Client: I have an antibody Fv and its target, urease subunit gamma from Blochmanniella pennsylvanica.

Target: MKLLPREKDKLLLFTAALLAEKRRNRGLKLNYPEAIALISAVILEGAREGKSVAELMDVGKNVLTRDDVMIGVPEMITNVQVEATFSDGTKLVTVHDPII

Starting Fv: VH: EVQLVQSGAEVKKPGSSVKVSCKASGYTFSLHGINWVRQAPGQGLEWMGEIIQFFSVRFYAQKFQGRVTITADKSTSTAYMELSSLRSEDTAVYYCARTKISWEYPWAIDYWGQGTTVTVSS VL: DIQMTQSPSSLSASVGDRVTITCRISENIYNNLAWYQQKPGKAPKLLIYAADKLEDGVPSRFSGSGSGTDFTLTISSLQPEDFATYYCQHVGGSRRTFGQGTKLEIK

A model of the two together, with the target as the first chain:
Amino acid sequence: MKLLPREKDKLLLFTAALLAEKRRNRGLKLNYPEAIALISAVILEGAREGKSVAELMDVGKNVLTRDDVMIGVPEMITNVQVEATFSDGTKLVTVHDPII
Amino acid sequence: EVQLVQSGAEVKKPGSSVKVSCKASGYTFSLHGINWVRQAPGQGLEWMGEIIQFFSVRFYAQKFQGRVTITADKSTSTAYMELSSLRSEDTAVYYCARTKISWEYPWAIDYWGQGTTVTVSS
Amino acid sequence: DIQMTQSPSSLSASVGDRVTITCRISENIYNNLAWYQQKPGKAPKLLIYAADKLEDGVPSRFSGSGSGTDFTLTISSLQPEDFATYYCQHVGGSRRTFGQGTKLEIK
């Protein structure tokens, strides 16, 4: 089976996010790339499910808590824009201070 | 060999916009970040923002929030920075620069474009 | 916001001297710091990443140390080609703030 480059990257991102989720559920602290992967994947999946930009701005703030991540990670992610594909086109979801 | 090749110098009037391009080669474009950094004459380096296609994320410096748009095109391995509502103080050299993404080390900027001079004058 | 202060702002030194440049940050950034060299009319060049790791192709006379809030770039034996401006940078995702720079002049 051949995948387009963008399809390969998407599978790698969601694989990284699944690993991050399993690590968090075991009580392991997530590092910076794991936190970014999980936040991004949740927003991308929410757009696929039909949630609005406004809903996903709130969803993005509830993915991870400070206790879920290694010390210093929350301060590395203060404002992030996630580019997600919605049924009516590609849009940007801005999440302010996703880890508090 | 990693290379970042930027578009040519521009002269702009106040209130207009400028869009600078940065064509990447020698690596898998989508797996690393592209930063935009500017330097006014005789001044230091100023980070503007970053796009990382692999994570589908963008970051902007607070100072430029709302005026800067950073985009990328995977099919041409080209990143773009657009700065709107130009003022004379936006006169600077604009660099694109690659972040090497690592799962082990903090993400430093390892390769820089040649720079694009943007002059904003009446 | 992160404040990053380099010291000194400029200095003069002789070939063969040991040179030390410091970077102080307003909050703990662990090892999330890089050092760059910029020669007049050229793009910056990465010297040190992760506070203390030497980039490939950079001469071993350059070294980095420190963690948390206080960082140091050291040139053990200054060479004529080291005349440049040096910048520290916080490499923390949403913020990649540069220090103000240190100009190194050769006497």

How does it sit?

Consultant: All structures and outcomes here are computational predictions, presumably reasonable guesses rather than measured results. Numbering is sequential along each chain; H: and L: mark the antibody's heavy and light chains, and target residues have no prefix.

CDR-H2 lays H:F54 and H:F55 against the target's helices, while H:S56 and H:R58 pair with the backbone of a strand at E83 and Q81. The CDR-H3 tryptophans cover Y32, P33 and E34, and H:S30 hydrogen-bonds to D9. The light chain meets the stretch from I71 to T78.

Client: What happens with H:F54V+L:Y30R+L:S94T?

Consultant: H:F54 rests on L12 and L13, L:Y30 on I71 and G72, and L:S94 touches I77 while hydrogen-bonding to the M76 and T78 backbone. The modelled interface deteriorates sharply, leaving no reliable pose. Losing two aromatic rings may be responsible, but the mutations cannot be separated.

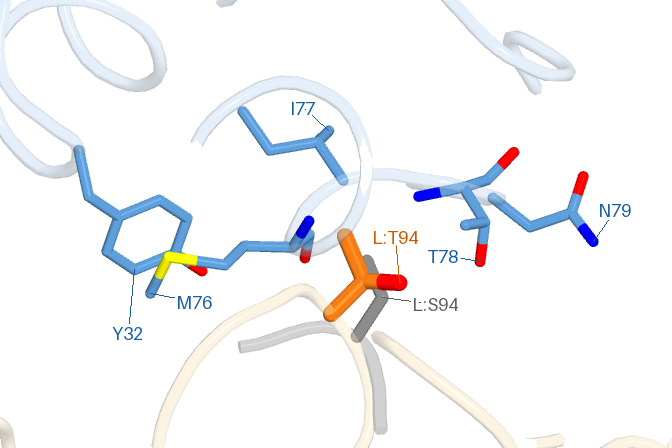
L:S94T overlaid on the earlier pose near M76, I77 and T78, with the old side chain gray, the new one orange and target residues blue. Throughout, dashed lines are the polar contacts of just the one model drawn; the description keeps to bonds found in a majority of the models.

Client: And H:F59I+H:W107E+L:R95N?

Consultant: H:F59 contacts V80, H:W107 covers Y32 and P33, and L:R95 hydrogen-bonds to the E75 backbone. This set is predicted to be very harmful, and its placement is uncertain. A charged glutamate on a largely nonpolar patch is one suspect.

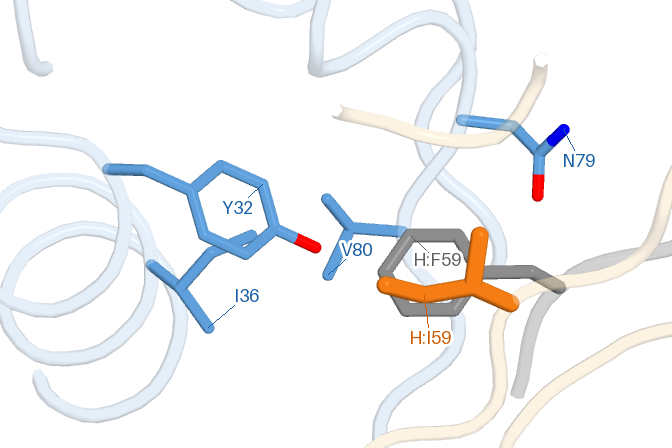
H:F59I with Y32, I36, N79 and V80.

Client: How about H:F55I+L:Y30D+L:N32R?

Consultant: H:F55 nestles against P33, I36 and A37, with a backbone hydrogen bond to S40. L:Y30 leans on I71 and G72, and L:N32 grazes M76. The modelled interface deteriorates so badly that no clear arrangement emerges. Lost rings and new charges beside nonpolar residues could both contribute.

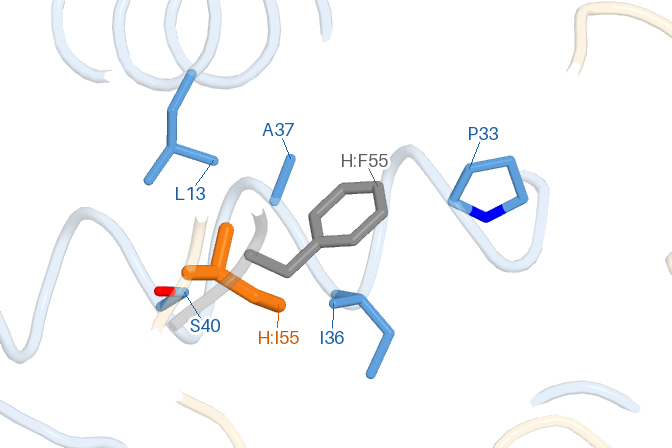
H:F55I overlaid on the earlier pose near P33, I36, A37 and S40.

Client: What does H:I52L do?

Consultant: H:I52, in CDR-H2, has no lasting contact with the target. With leucine the modelled interface improves, making this the best design so far. H:L52 brushes Y32 and I36, and H:V57 gains packing against I36 and V82. Moving the side chain's branch away from the backbone may let the loop settle closer.

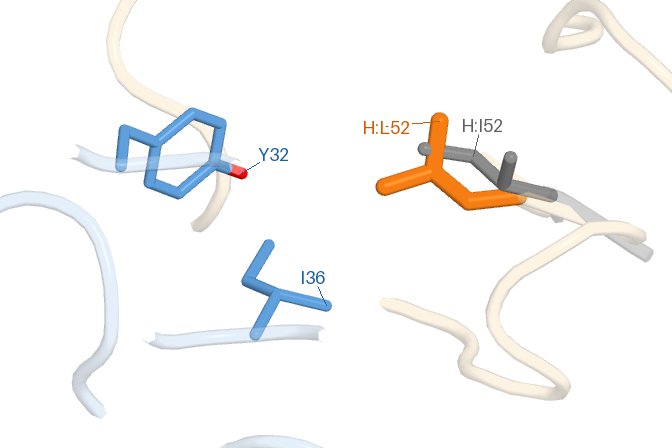
H:I52L with Y32 and I36.

Client: On that background, H:F54L+H:W107F+L:I29T?

Consultant: H:F54 covers L12 and L13, H:W107 covers Y32 and P33, and L:I29 makes no steady contact. The combination is predicted to be strongly harmful, with no trustworthy pose. Shrinking two contacting side chains may leave too little nonpolar surface buried.

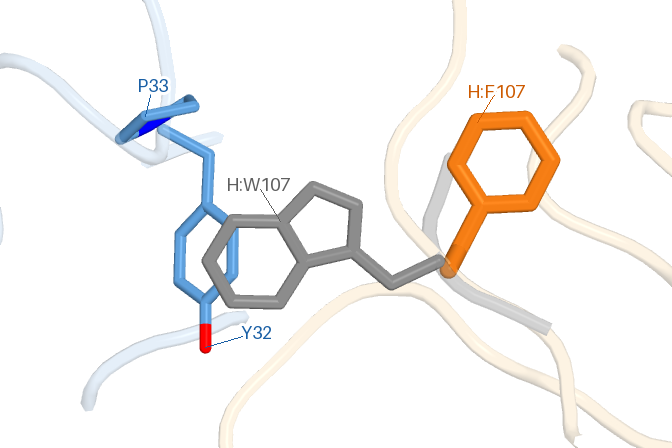
H:W107F overlaid on the earlier pose beside Y32 and P33.

Client: What about H:W103I alone?

Consultant: H:W103 lies over P33 and E34 on a helix. The modelled interface deteriorates severely, and the antibody finds no definite position. Isoleucine is also hydrophobic, so the broad, flat ring probably matters; such rings stack well on proline.

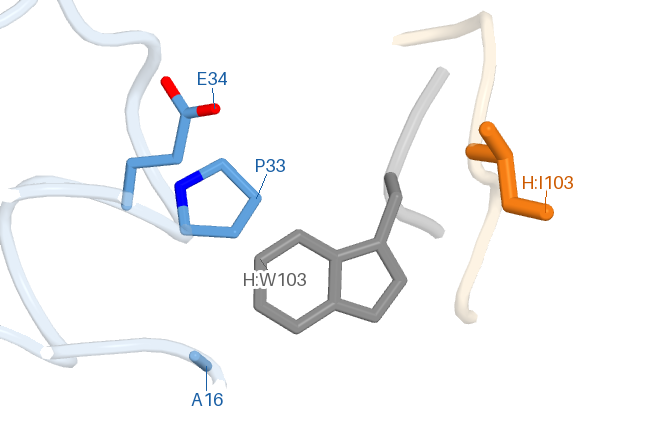
H:W103I overlaid on the earlier pose near A16, P33 and E34.

Client: And H:F54L by itself?

Consultant: The phenylalanine spans L12 and L13. Replacing it is predicted to be very harmful. Leucine keeps only L12, and L:Y30 also loses I71 and G72. I infer that the ring's reach helps hold the whole Fv in position.

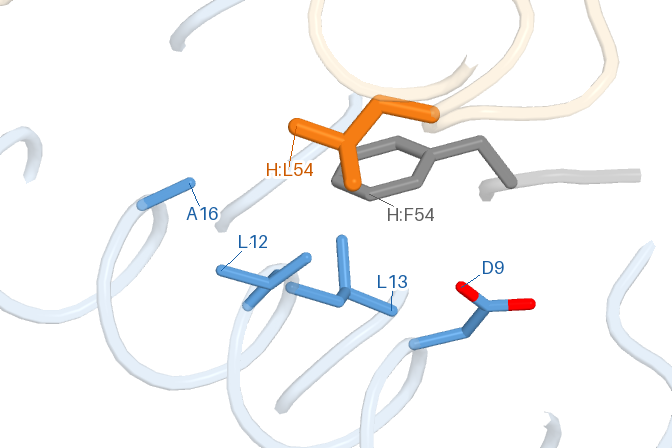
H:F54L with D9, L12, L13 and A16.

Client: How does H:F54Y+H:S56D+H:R58K fare?

Consultant: Besides H:F54 on its leucines, this involves H:S56, hydrogen-bonded to the E83 backbone, and H:R58, which pairs with the Q81 backbone and forms a salt bridge with E83. The modelled interface deteriorates greatly and lacks a dependable pose. Aspartate might repel E83, or tyrosine's hydroxyl might suit the leucines poorly; neither is tested alone.

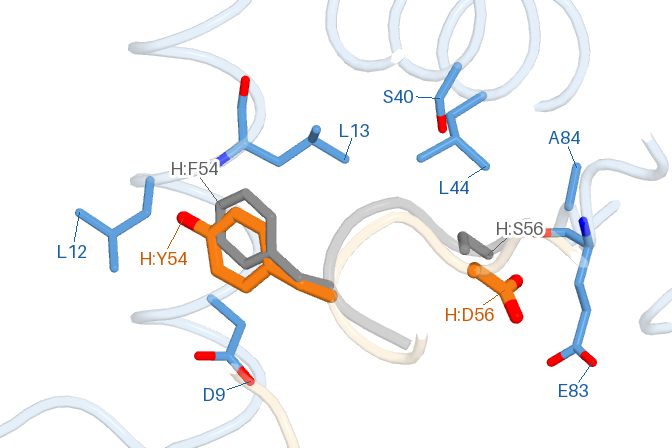
H:S56D and H:F54Y overlaid on the earlier pose near L12, L13, L44 and E83.

Client: What about just L:I29T?

Consultant: L:I29, in CDR-L1, has no stable target contact. The mutation is predicted to be harmless, with about the same result, and is not kept. Threonine makes no steady contact either, though neighbouring L:Y30 loses G72.

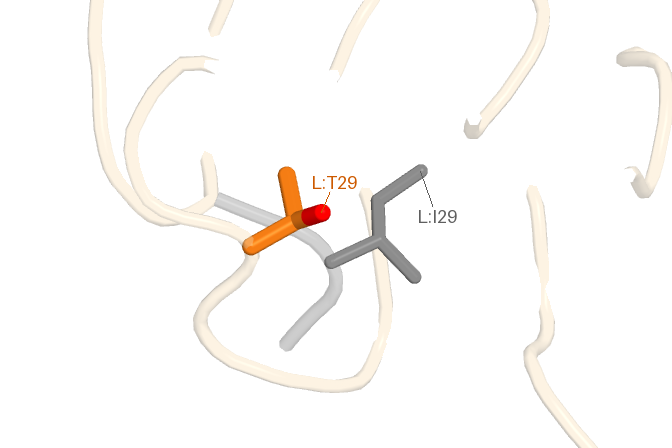
L:I29T, with no target residue close enough to draw.

Client: And H:F55S?

Consultant: H:F55 sits against P33, I36 and A37, and its backbone bonds to S40. With serine the modelled interface deteriorates drastically, and no convincing pose remains. Serine could offer the same backbone bond, so the missing nonpolar bulk is the likely cause.

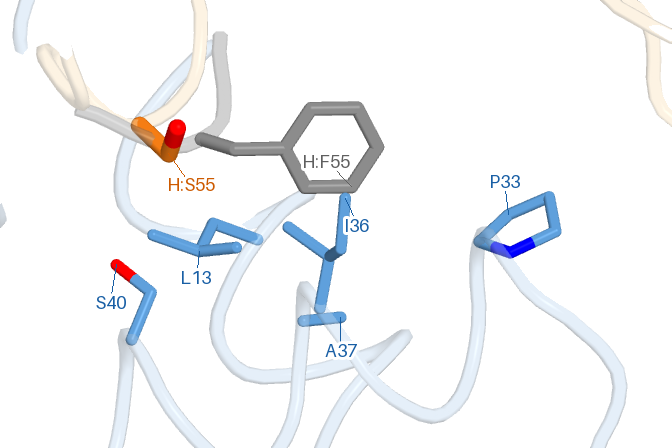
H:F55S overlaid on the earlier pose near P33, I36, A37 and S40.

Client: What does L:R95W do?

Consultant: In the best design so far, L:R95 has no persistent target contact. Tryptophan is predicted to be highly harmful, leaving the placement unresolved. The contacts don't explain this; perhaps the bulky ring disturbs CDR-L3, or the positive charge near E75 is useful.

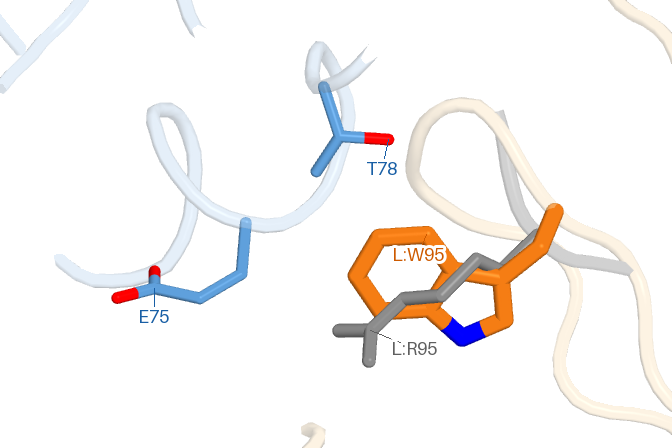
L:R95W overlaid on the earlier pose near E75 and T78.

Client: How about H:F54L+H:F55N+H:S56K?

Consultant: These CDR-H2 neighbours hold L12 and L13, the helix from P33 to S40, and the E83 backbone, respectively. The modelled interface deteriorates heavily, without a credible pose. H:F54L is already predicted to be harmful alone, and polar asparagine probably suits the adjoining nonpolar patch poorly.

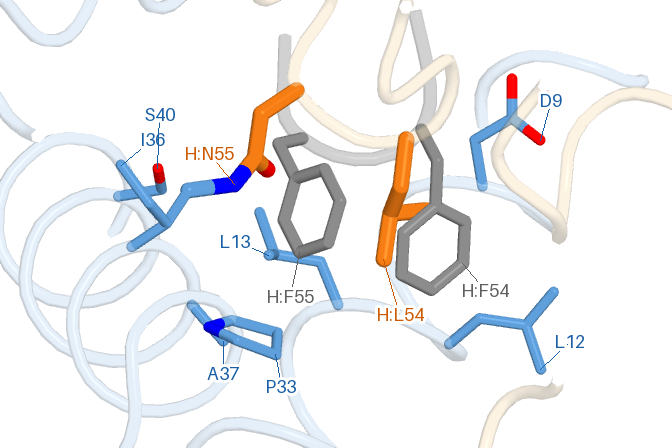
H:F55N and H:F54L with L12, L13, P33, I36, A37 and S40.

Client: And H:A108P+L:N31G+L:R96K?

Consultant: These lie in CDR-H3, CDR-L1 and CDR-L3, and none touches the target consistently. Together they are predicted to be helpful, and they join H:I52L in the best design so far. The new residues make no steady contacts either, but H:K74 gains a salt bridge to D9. Proline restricts a backbone and glycine frees it, so altered loop shapes are plausible, though no single mutation can take credit.

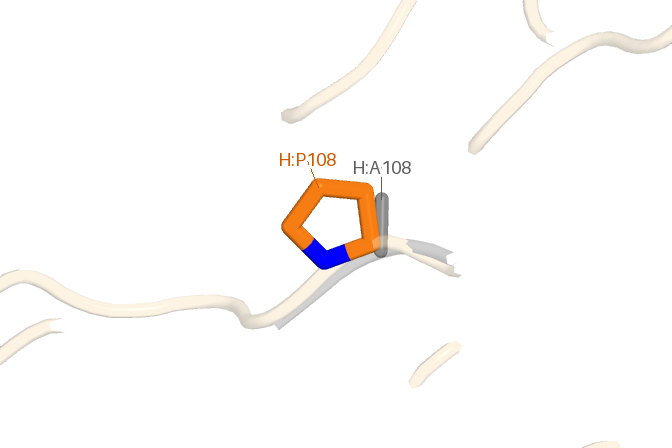
H:A108P, with no target residue within drawing range.

Client: From there, H:V57E?

Consultant: H:V57 tucks against I36, V80 and V82, where helix meets strand. Glutamate is predicted to be severely harmful, and the pose becomes uncertain. Burying a charge among those hydrocarbon side chains is probably too costly.

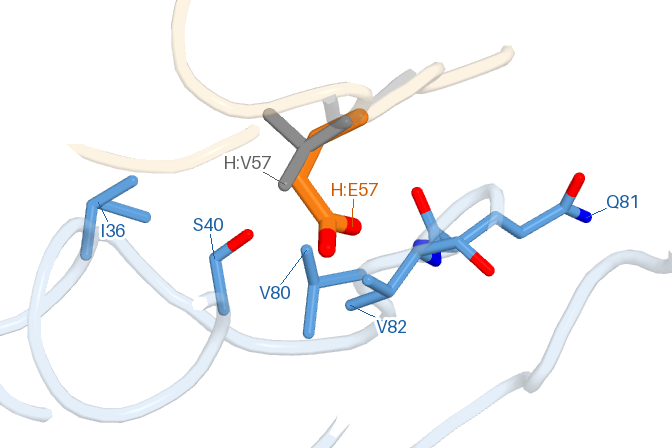
H:V57E overlaid on the earlier pose near I36, V80 and V82.

Client: What about L:I29T on this newer background?

Consultant: L:I29 still has no regular contact with the target. This time the modelled interface improves, and the mutation is carried into the best design so far. Threonine gains no contact and H:R58 loses its packing on L92, so the contacts offer no explanation. Its effect may depend on the preceding mutations, perhaps nearby L:N31G.

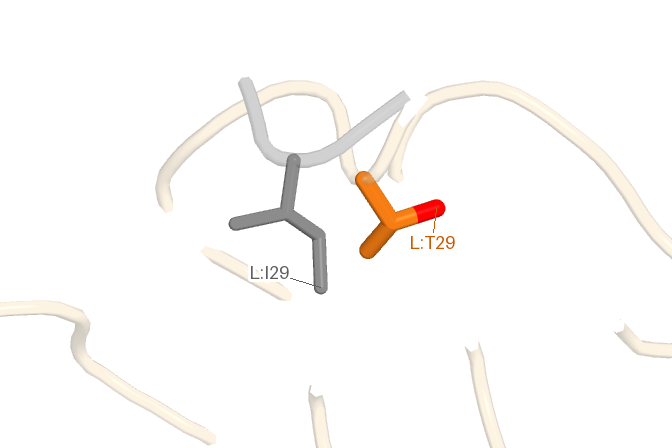
L:I29T on the newer background, with no target residue near enough to show.

Client: How does H:L52Y+H:S56Y+H:F59Q fare?

Consultant: H:L52 skims Y32, H:S56 bonds to the E83 backbone, and H:F59 now packs against I36, I77 and V80. The modelled interface deteriorates markedly. H:Y56 reaches K10, L13 and L44 and keeps the backbone pairing, but loses serine's additional bond to E83. H:Y52 has no steady contact, H:Q59 only grazes N79, V80 and Q81, and L:S94 loses side-chain bonds to the M76 and T78 backbone. The new packing apparently cannot offset these losses.

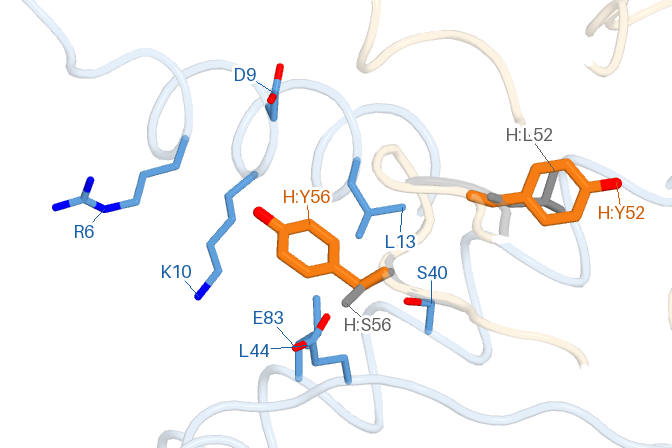
H:S56Y and H:L52Y with K10, L13, L44 and E83.

Client: And H:F55L?

Consultant: Here H:F55 contacts I36 and A37, with its backbone bonded to S40. Leucine is predicted to be very harmful. It retains A37 and the S40 bond but loses I36, suggesting that hydrophobicity is insufficient without the ring's size and shape.

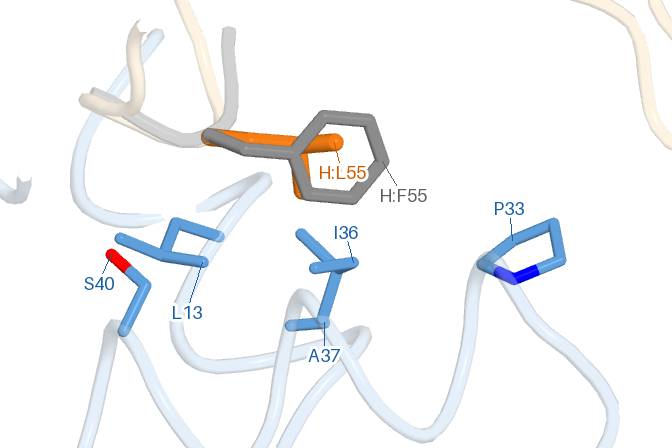
H:F55L with P33, I36, A37 and S40.

Client: What about H:F55L+H:R58G+L:G93Y?

Consultant: H:F55 holds I36, A37 and S40, H:R58 engages Q81 and E83, and L:G93 lightly touches Y32 and M76. The modelled interface deteriorates steeply, with no settled pose. H:F55L could suffice to explain that; glycine also removes the salt bridge, and tyrosine may crowd CDR-L3.

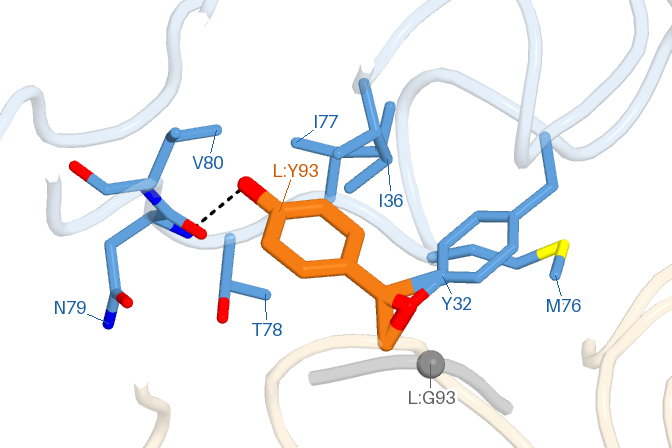
L:G93Y with Y32, M76, I77 and T78.

Client: Which design comes out best overall?

Consultant: The one carrying H:I52L+H:A108P+L:I29T+L:N31G+L:R96K. Its modelled interface improves greatly over the start and is confidently predicted.

Final Fv: VH: EVQLVQSGAEVKKPGSSVKVSCKASGYTFSLHGINWVRQAPGQGLEWMGEILQFFSVRFYAQKFQGRVTITADKSTSTAYMELSSLRSEDTAVYYCARTKISWEYPWPIDYWGQGTTVTVSS VL: DIQMTQSPSSLSASVGDRVTITCRISENTYGNLAWYQQKPGKAPKLLIYAADKLEDGVPSRFSGSGSGTDFTLTISSLQPEDFATYYCQHVGGSRKTFGQGTKLEIK

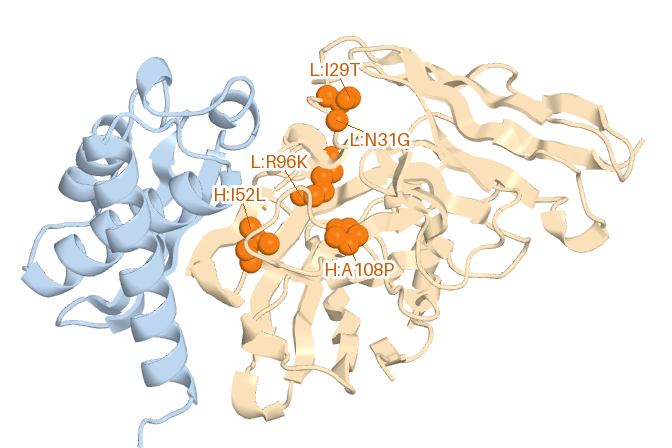
The final complex, with the target pale blue, the binder pale orange and side chains that differ from the start as orange spheres.

Client: So what does this target want from a binder?

Consultant: The predictions favor broad aromatic side chains on its helices: H:F54 on L12 and L13, H:F55 on I36 and A37, and H:W103 on A16 and P33. They also favor a nonpolar H:V57 beside V80. Single mutations support each of these.

The best design also has H:Y105 and H:W107 over Y32 and P33, H:F59 on I36, I77 and V80, and L:Y30 on I71 and G72. Small hydroxyl side chains at H:S30, H:S56 and L:S94 supply hydrogen bonds, while H:R58 pairs with the strand and complements E83's charge. These are not tested individually, so their requirements are less certain. L:R95 bonds to the E75 backbone, and the predictions favor keeping it over tryptophan.

The predictions argue against shrinking the key rings, even to other hydrophobic residues, or putting charge into the nonpolar patch. They favor keeping that core and adjusting loop positions with little or no direct contact, where all the retained mutations lie.